A histidine sits in the middle of this site on nitrate reductase from Hyphomicrobiales, with an acidic loop, a strand and a helix around it. The binder is a nanobody.

Target sequence: MTKFDNPFAPKFSRLKVKSSEIKGWVRELLSLPDDTPITVAELACRDEGCPDIETVIGVLEPDKPIVKFRLHSTMTEVTKSAVAEATGTKV

Starting nanobody: QVQLVESGGALVQPGGSLRLSCAASGFTVSFSLMRWYRQAPGKEREWVAGIGAGRGSTKYEDSVKGRFTISRDDARNTVYLQMNSLKPEDTAVYYCAKRSQSIDDENGDYWGQGTQVTVSS

Co-folded model of the target and the binder:
Amino acid sequence: MTKFDNPFAPKFSRLKVKSSEIKGWVRELLSLPDDTPITVAELACRDEGCPDIETVIGVLEPDKPIVKFRLHSTMTEVTKSAVAEATGTKV
Amino acid sequence: QVQLVESGGALVQPGGSLRLSCAASGFTVSFSLMRWYRQAPGKEREWVAGIGAGRGSTKYEDSVKGRFTISRDDARNTVYLQMNSLKPEDTAVYYCAKRSQSIDDENGDYWGQGTQVTVSS
């Protein structure tokens, strides 16, 4: 039984998978080494009149300022195209 | 280059309706927080309505809630503001704004030129 046998597995497992997927897209789009730390988190959107949460991506390259991008959606709604646009890269 | 072009502003009578459009280029509106602001003469610019990315959740300033509707057409890359039951107090220049996705010390919005709405008998 290497497969999970609970079809109602907690949603944090799905967010962990999506987070890894987003990190992979960022690494590919920005041509980052495998060991460059990338963070992905959902935060409350605090902008005036913002109706949603936001997903914030951080890239921590050695000896460079931390670069952060925001996407005004939940993590599960993030697509590779949205990441490419936020980072200013081609898809 | 991000560009926002508002249109649809006009002179209307109290109780009338008007639909504003914000045509966007250089970015995808469905990936962005899009907002409408307005500025009446001698007053500070104030937020009116916002629409989030993705499924497009909406939020409204209290004085326009129930009268104004923000929406977007993803195929046309365009945001709308439907304004019903207009009052003289709604007279202002209306601006469309896109929130910057880069988080740095120079955070800001991209703005359109504005479109004049005048509610007068």

All structures and outcomes here are computed, and none is confirmed by experiment. Numbering runs sequentially along each chain, rather than by an antibody scheme.

That histidine is the target's H72. Each trial modifies the baseline, meaning the best design so far. Replacements are always in the binder, and the residues they touch belong to the target.

Trial 1 is G52N in CDR2, where glycine only grazes the target's P51 and H72. What G52N does to predicted binding is strengthen it. The asparagine rests against both and hydrogen bonds to D52 and the backbones of I53 and H72, while binder Y37 gains a bond to E48. A small polar side chain seems to fill a gap between two target loops. G52N joins the baseline.

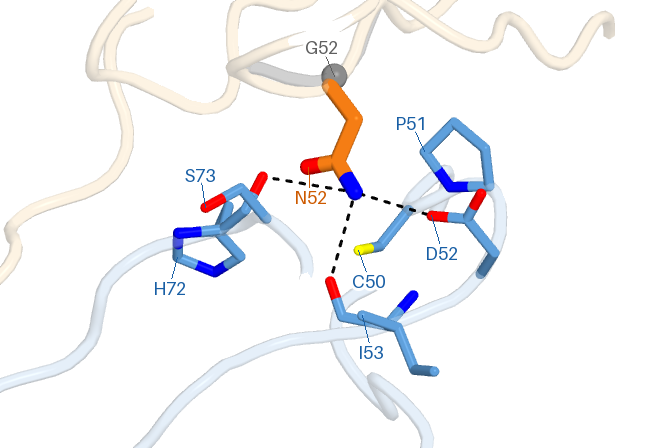
G52N beside target P51, D52, I53 and H72, with the old side chain gray, the new one orange and target residues blue. In every panel, a dashed line is a polar contact in that particular model; only those that persist from model to model count as bonds in the text.

Trial 2 combines T28K and Q101I. In CDR1, T28 hydrogen bonds to target E85 through side chain and backbone; in CDR3, Q101 pairs with the R70 backbone and touches R70 and A86. If I had to sum up the prediction, it'd be much worse. Both backbone bonds survive, but the side-chain bond to E85 and the packing against R70 go. Losing the threonine hydroxyl may matter, though neither replacement is tested alone.

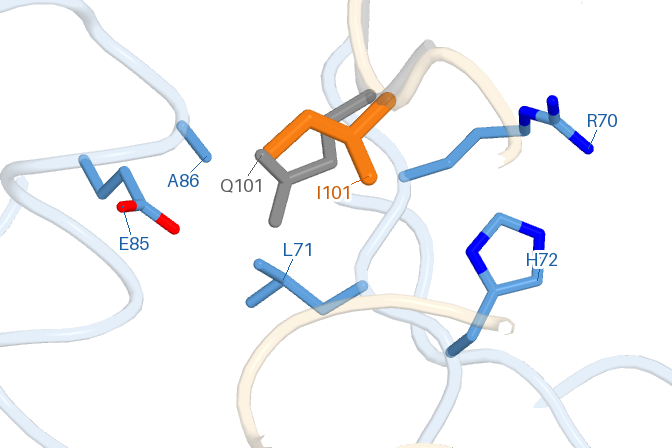
Q101I near target R70, E85 and A86.

Trial 3 is S32G, at a CDR1 serine that brushes target E85. Checked in silico, it looks like a downgrade. Glycine makes only marginal contact with H72, so the contacts explain little; a floppier loop is one possibility.

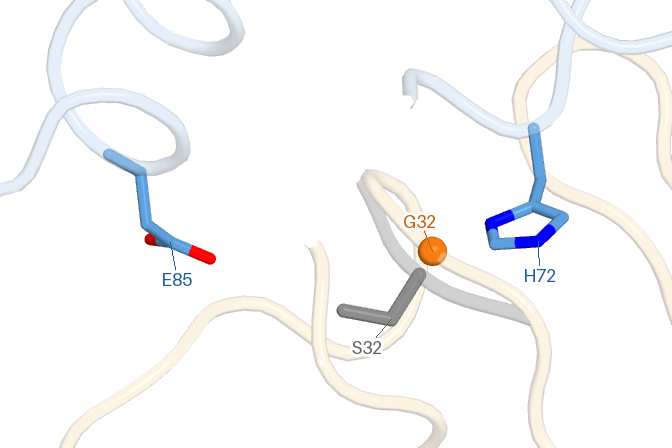
S32G with target H72 and E85.

Trial 4 is S100T in CDR3, where serine just reaches target H72. As far as modelled binding goes, it is neutral. Threonine makes a backbone hydrogen bond to R70, but its extra methyl apparently adds little. The baseline keeps serine.

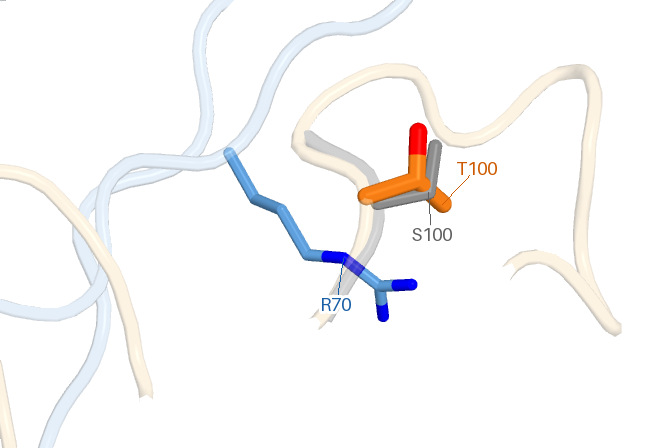
S100T beside target R70.

Trial 5 is F27R, replacing a CDR1 ring that skims target E85. With F27R in place, predicted binding falls. Arginine lies against E85 and bonds to its backbone, and contacts appear elsewhere with R70 and H72. Those gains don't explain the result; perhaps the phenylalanine supports the shape of CDR1.

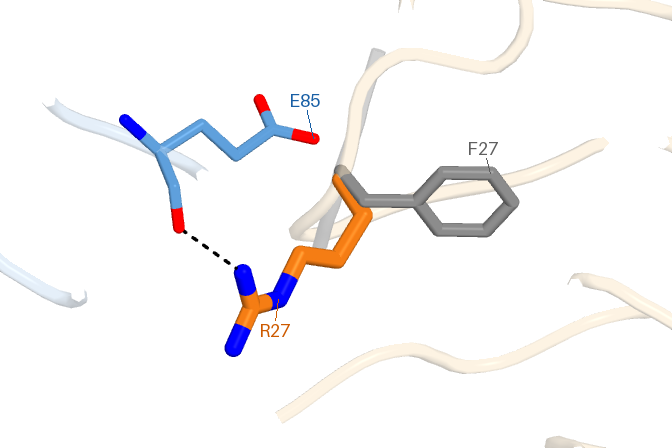
F27R beside target E85.

Trial 6 pairs R99Y with S102N in CDR3. R99 forms a salt bridge with target D47, touches H72 and sits near the like-charged R70, while S102 grazes K68. The pair weakens expected affinity. Tyrosine hydrogen bonds to D47 and R70 and asparagine meets F69, but binder A53, K59 and I103 each lose some packing. The salt bridge may be worth more than relief from repulsion, though S102N could also contribute.

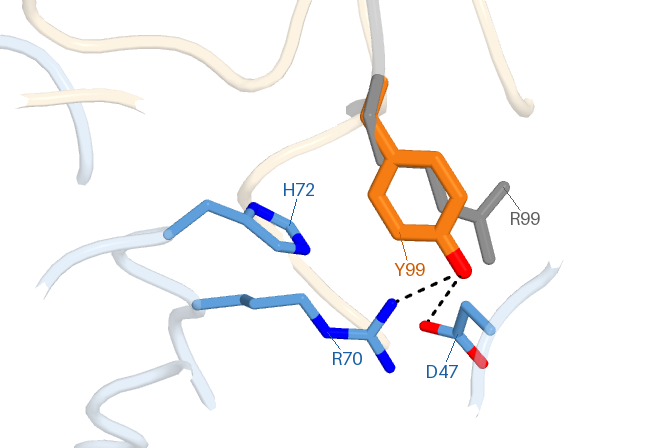
R99Y among target D47, R70 and H72.

Trial 7 is N52V with Q101D. N52 bonds to target D52, I53 and H72, and Q101 lies against R70 and A86. What these do to predicted binding is weaken it sharply. Valine keeps only the P51 contact, aspartate keeps the R70 backbone bond and A86, and binder Y37, S57 and K59 lose contacts with the acidic loop. Valine's inability to hydrogen bond is a plausible cause, as is placing an acid near target E85.

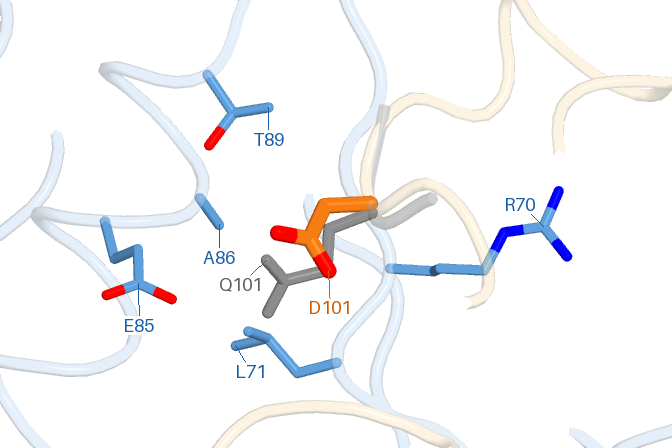
Q101D near target R70, E85 and A86.

Trial 8 is N52Y alone, replacing the same asparagine between target P51 and H72. Summed up briefly, the prediction is far worse. Tyrosine spreads over C50, P51, D52 and H72, but retains only the hydrogen bond to I53, and binder A53 loses its backbone pairing with H72. The ring probably wedges apart surfaces that asparagine ties together.

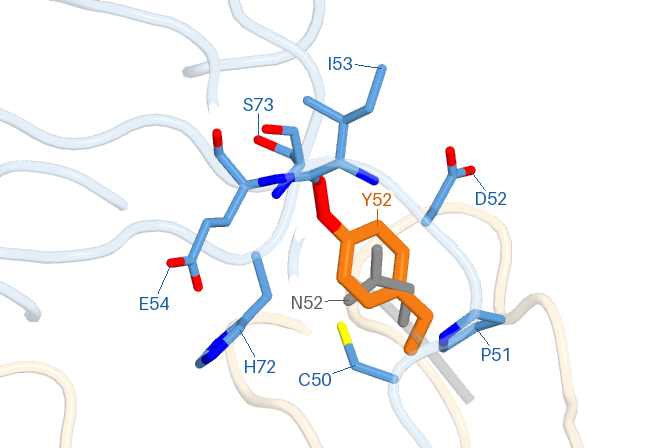
N52Y among target C50, P51, D52, I53 and H72.

Trial 9 is A53G in CDR2, where alanine leans on target H72 and pairs with its backbone. Checked in silico, this looks like an upgrade. Glycine keeps the pairing, and binder L33 gains a backbone bond to H72 as binder N52 gives up its own bond there. Removing the methyl may let the loops settle more comfortably around the histidine. A53G joins G52N in the baseline.

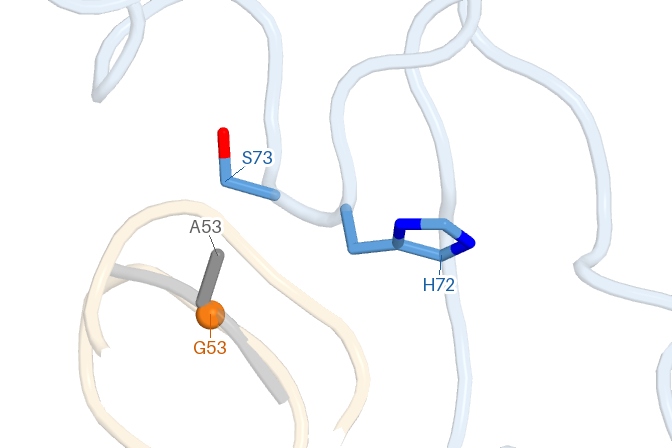
A53G beside target H72 and S73.

Trial 10 is L33I, at a CDR1 leucine touching target C50 and H72. For predicted binding, it is strongly detrimental. Isoleucine holds H72 but loses C50, and binder N52 lets go of D52 and H72, despite new contacts elsewhere. Branching closer to the backbone likely fits this spot poorly, even with the same size and hydrophobicity.

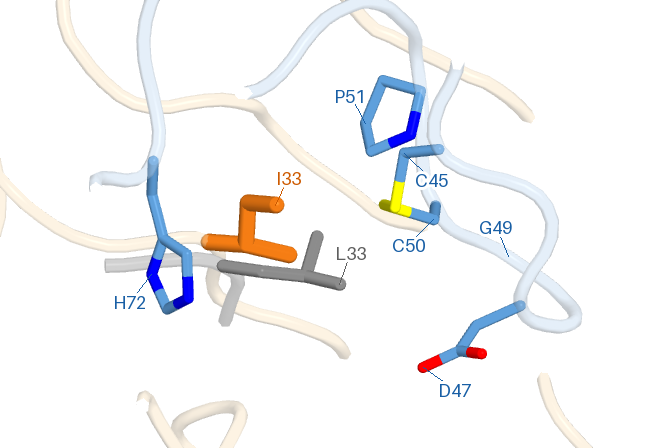
L33I near target C50, P51 and H72.

Trial 11 is I103Y in CDR3. Isoleucine covers target V56, K68, F69 and R70 and pairs with the K68 backbone. With I103Y in place, computed binding stays level. Tyrosine trades the F69 contact for a hydrogen bond to E54 and keeps the rest, apparently an even exchange. It is not carried forward.

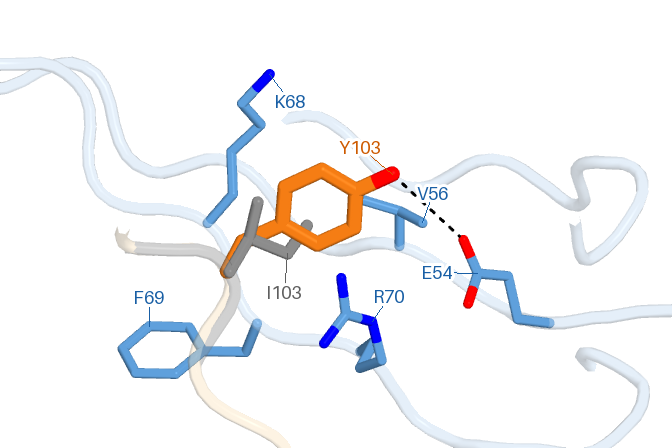
I103Y with target E54, V56, K68, F69 and R70.

Trial 12 brings G50Y and S57Y into CDR2. G50 hardly reaches target G49 and P51, while S57 touches P51 and bonds to D52. The pair greatly weakens predicted affinity. Y50 presses against G49, C50 and P51, but Y57 finds no stable partner, and binder L33, Y37 and N52 all lose hydrogen bonds. Crowding of the acidic loop seems likely, from either ring or both.

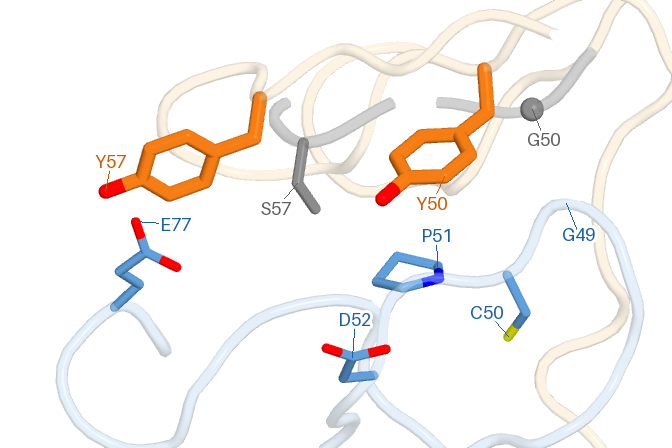
G50Y and S57Y by target G49, C50, P51 and D52.

Trial 13 is K59W with I103W. In CDR2, K59 rests on target G49 and P51; I103 covers V56 and the stretch from K68 to R70. What the pair does to modelled binding is weaken it severely. W59 adds a D52 contact and W103 loses F69, while binder N52 and S57 come away from P51 and N52 loses its bond to I53. Bulk at position 59 may displace its CDR2 neighbours.

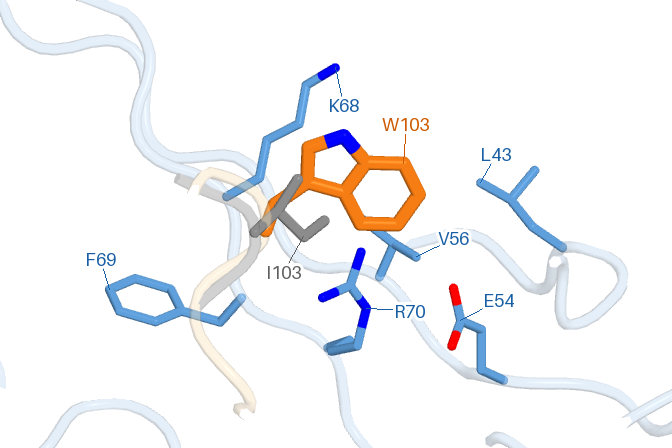
I103W near target L43, V56, K68 and R70.

Trial 14 is I103W alone, at the same isoleucine on the target strand. In a word, the prediction is neutral. Tryptophan retains V56, K68, R70 and the backbone pairing, so this position appears to have room. That points to K59W, alone or in combination, as the trouble in the previous trial. The baseline keeps isoleucine.

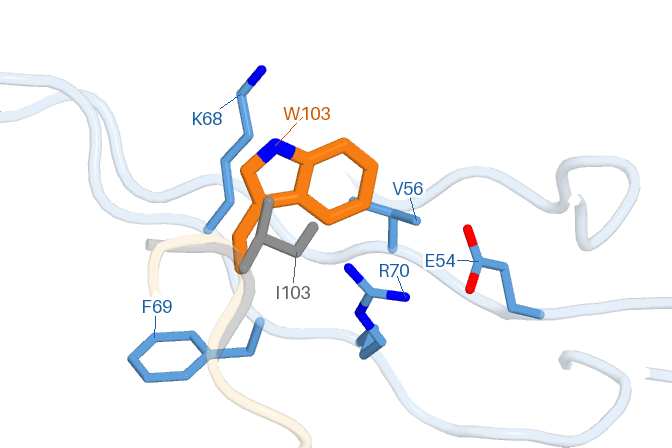
I103W against target V56, K68, F69 and R70.

Trial 15 is N52S with G53S. N52 touches target P51 and H72 and bonds to D52 and I53; G53 pairs with the H72 backbone. Checked in silico, the combination looks like a downgrade. S52 keeps only P51, and although S53 adds a bond to the H72 backbone, binder L33 and Y37 lose hydrogen bonds. Serine is probably too short to stand in for asparagine, but the two effects aren't separated.

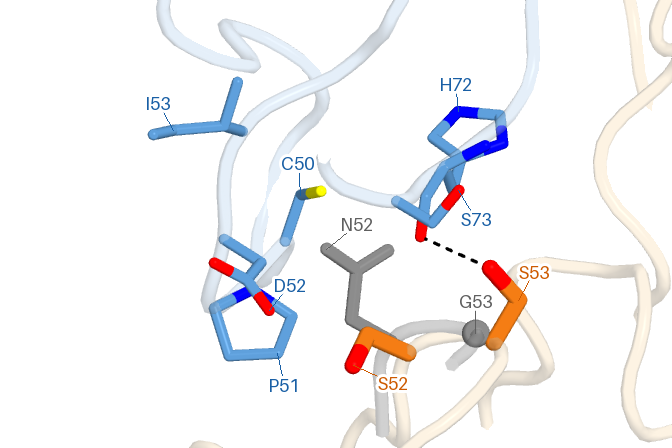
N52S and G53S near target P51, D52, I53 and H72.

Trial 16 is Q101Y with S102L. Q101 contacts target R70 and A86, and S102 only brushes K68. As far as predicted binding goes, the pair is beneficial. Tyrosine keeps the R70 backbone pairing, lies across L71, E85 and A86, and hydrogen bonds to E85. Leucine meets F69, and binder F31 gains a backbone pairing with H72. Better coverage of the strand and helix may be the reason, with the credit undivided. Both replacements enter the baseline.

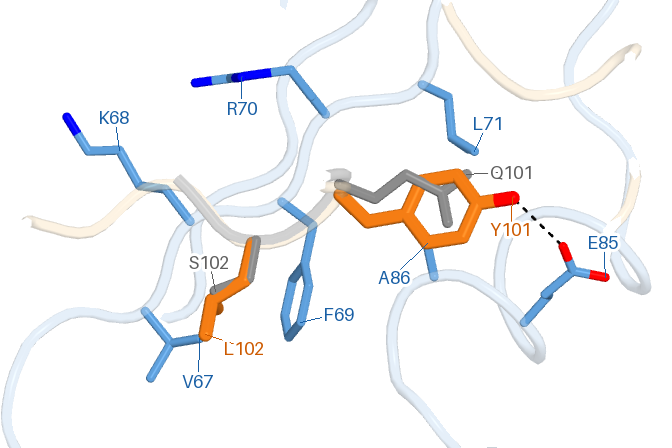
Q101Y and S102L with target F69, R70, L71, E85 and A86.

Trial 17 is Y101N with D109S, both in CDR3. Y101 spans target L71, E85 and A86, whereas D109 has no lasting target contact. With both in place, expected binding stays level. Asparagine keeps A86 and the R70 pairing and adds a side-chain bond to that backbone, perhaps offsetting the loss of the ring contacts and of binder F31's bond to H72. Neither replacement is kept.

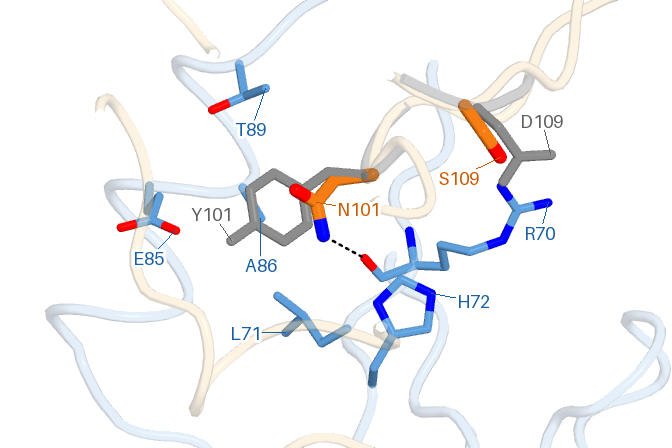
Y101N and D109S with target R70, L71, E85 and A86.

The best design overall carries G52N, A53G, Q101Y and S102L. It is predicted to bind far better than the start, with a confidently modelled interface.

Final nanobody: QVQLVESGGALVQPGGSLRLSCAASGFTVSFSLMRWYRQAPGKEREWVAGINGGRGSTKYEDSVKGRFTISRDDARNTVYLQMNSLKPEDTAVYYCAKRSYLIDDENGDYWGQGTQVTVSS

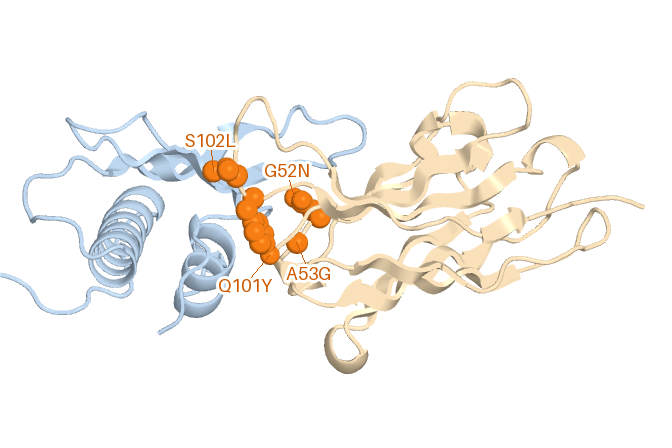
The final complex, with the target pale blue, the binder pale orange and side chains that differ from the start as orange spheres.

The predictions favor a close fit around target H72 and the acidic loop: leucine at binder position 33, asparagine at 52 for its hydrogen bonds, and glycine at 53. They also favor keeping binder F27 and S32 and, on the weaker evidence of paired replacements, T28 facing target E85 and R99 facing target D47.

Along the target strand, the favored designs keep backbone pairing through binder positions 101 and 103, with more freedom in the side chains. Tyrosine or asparagine serves at 101 alongside leucine at 102, and isoleucine or a large aromatic serves at 103. The models argue against isoleucine at 33 and a ring at 52, and probably against rings at 50, 57 and 59, where added bulk comes with broken hydrogen bonds nearby.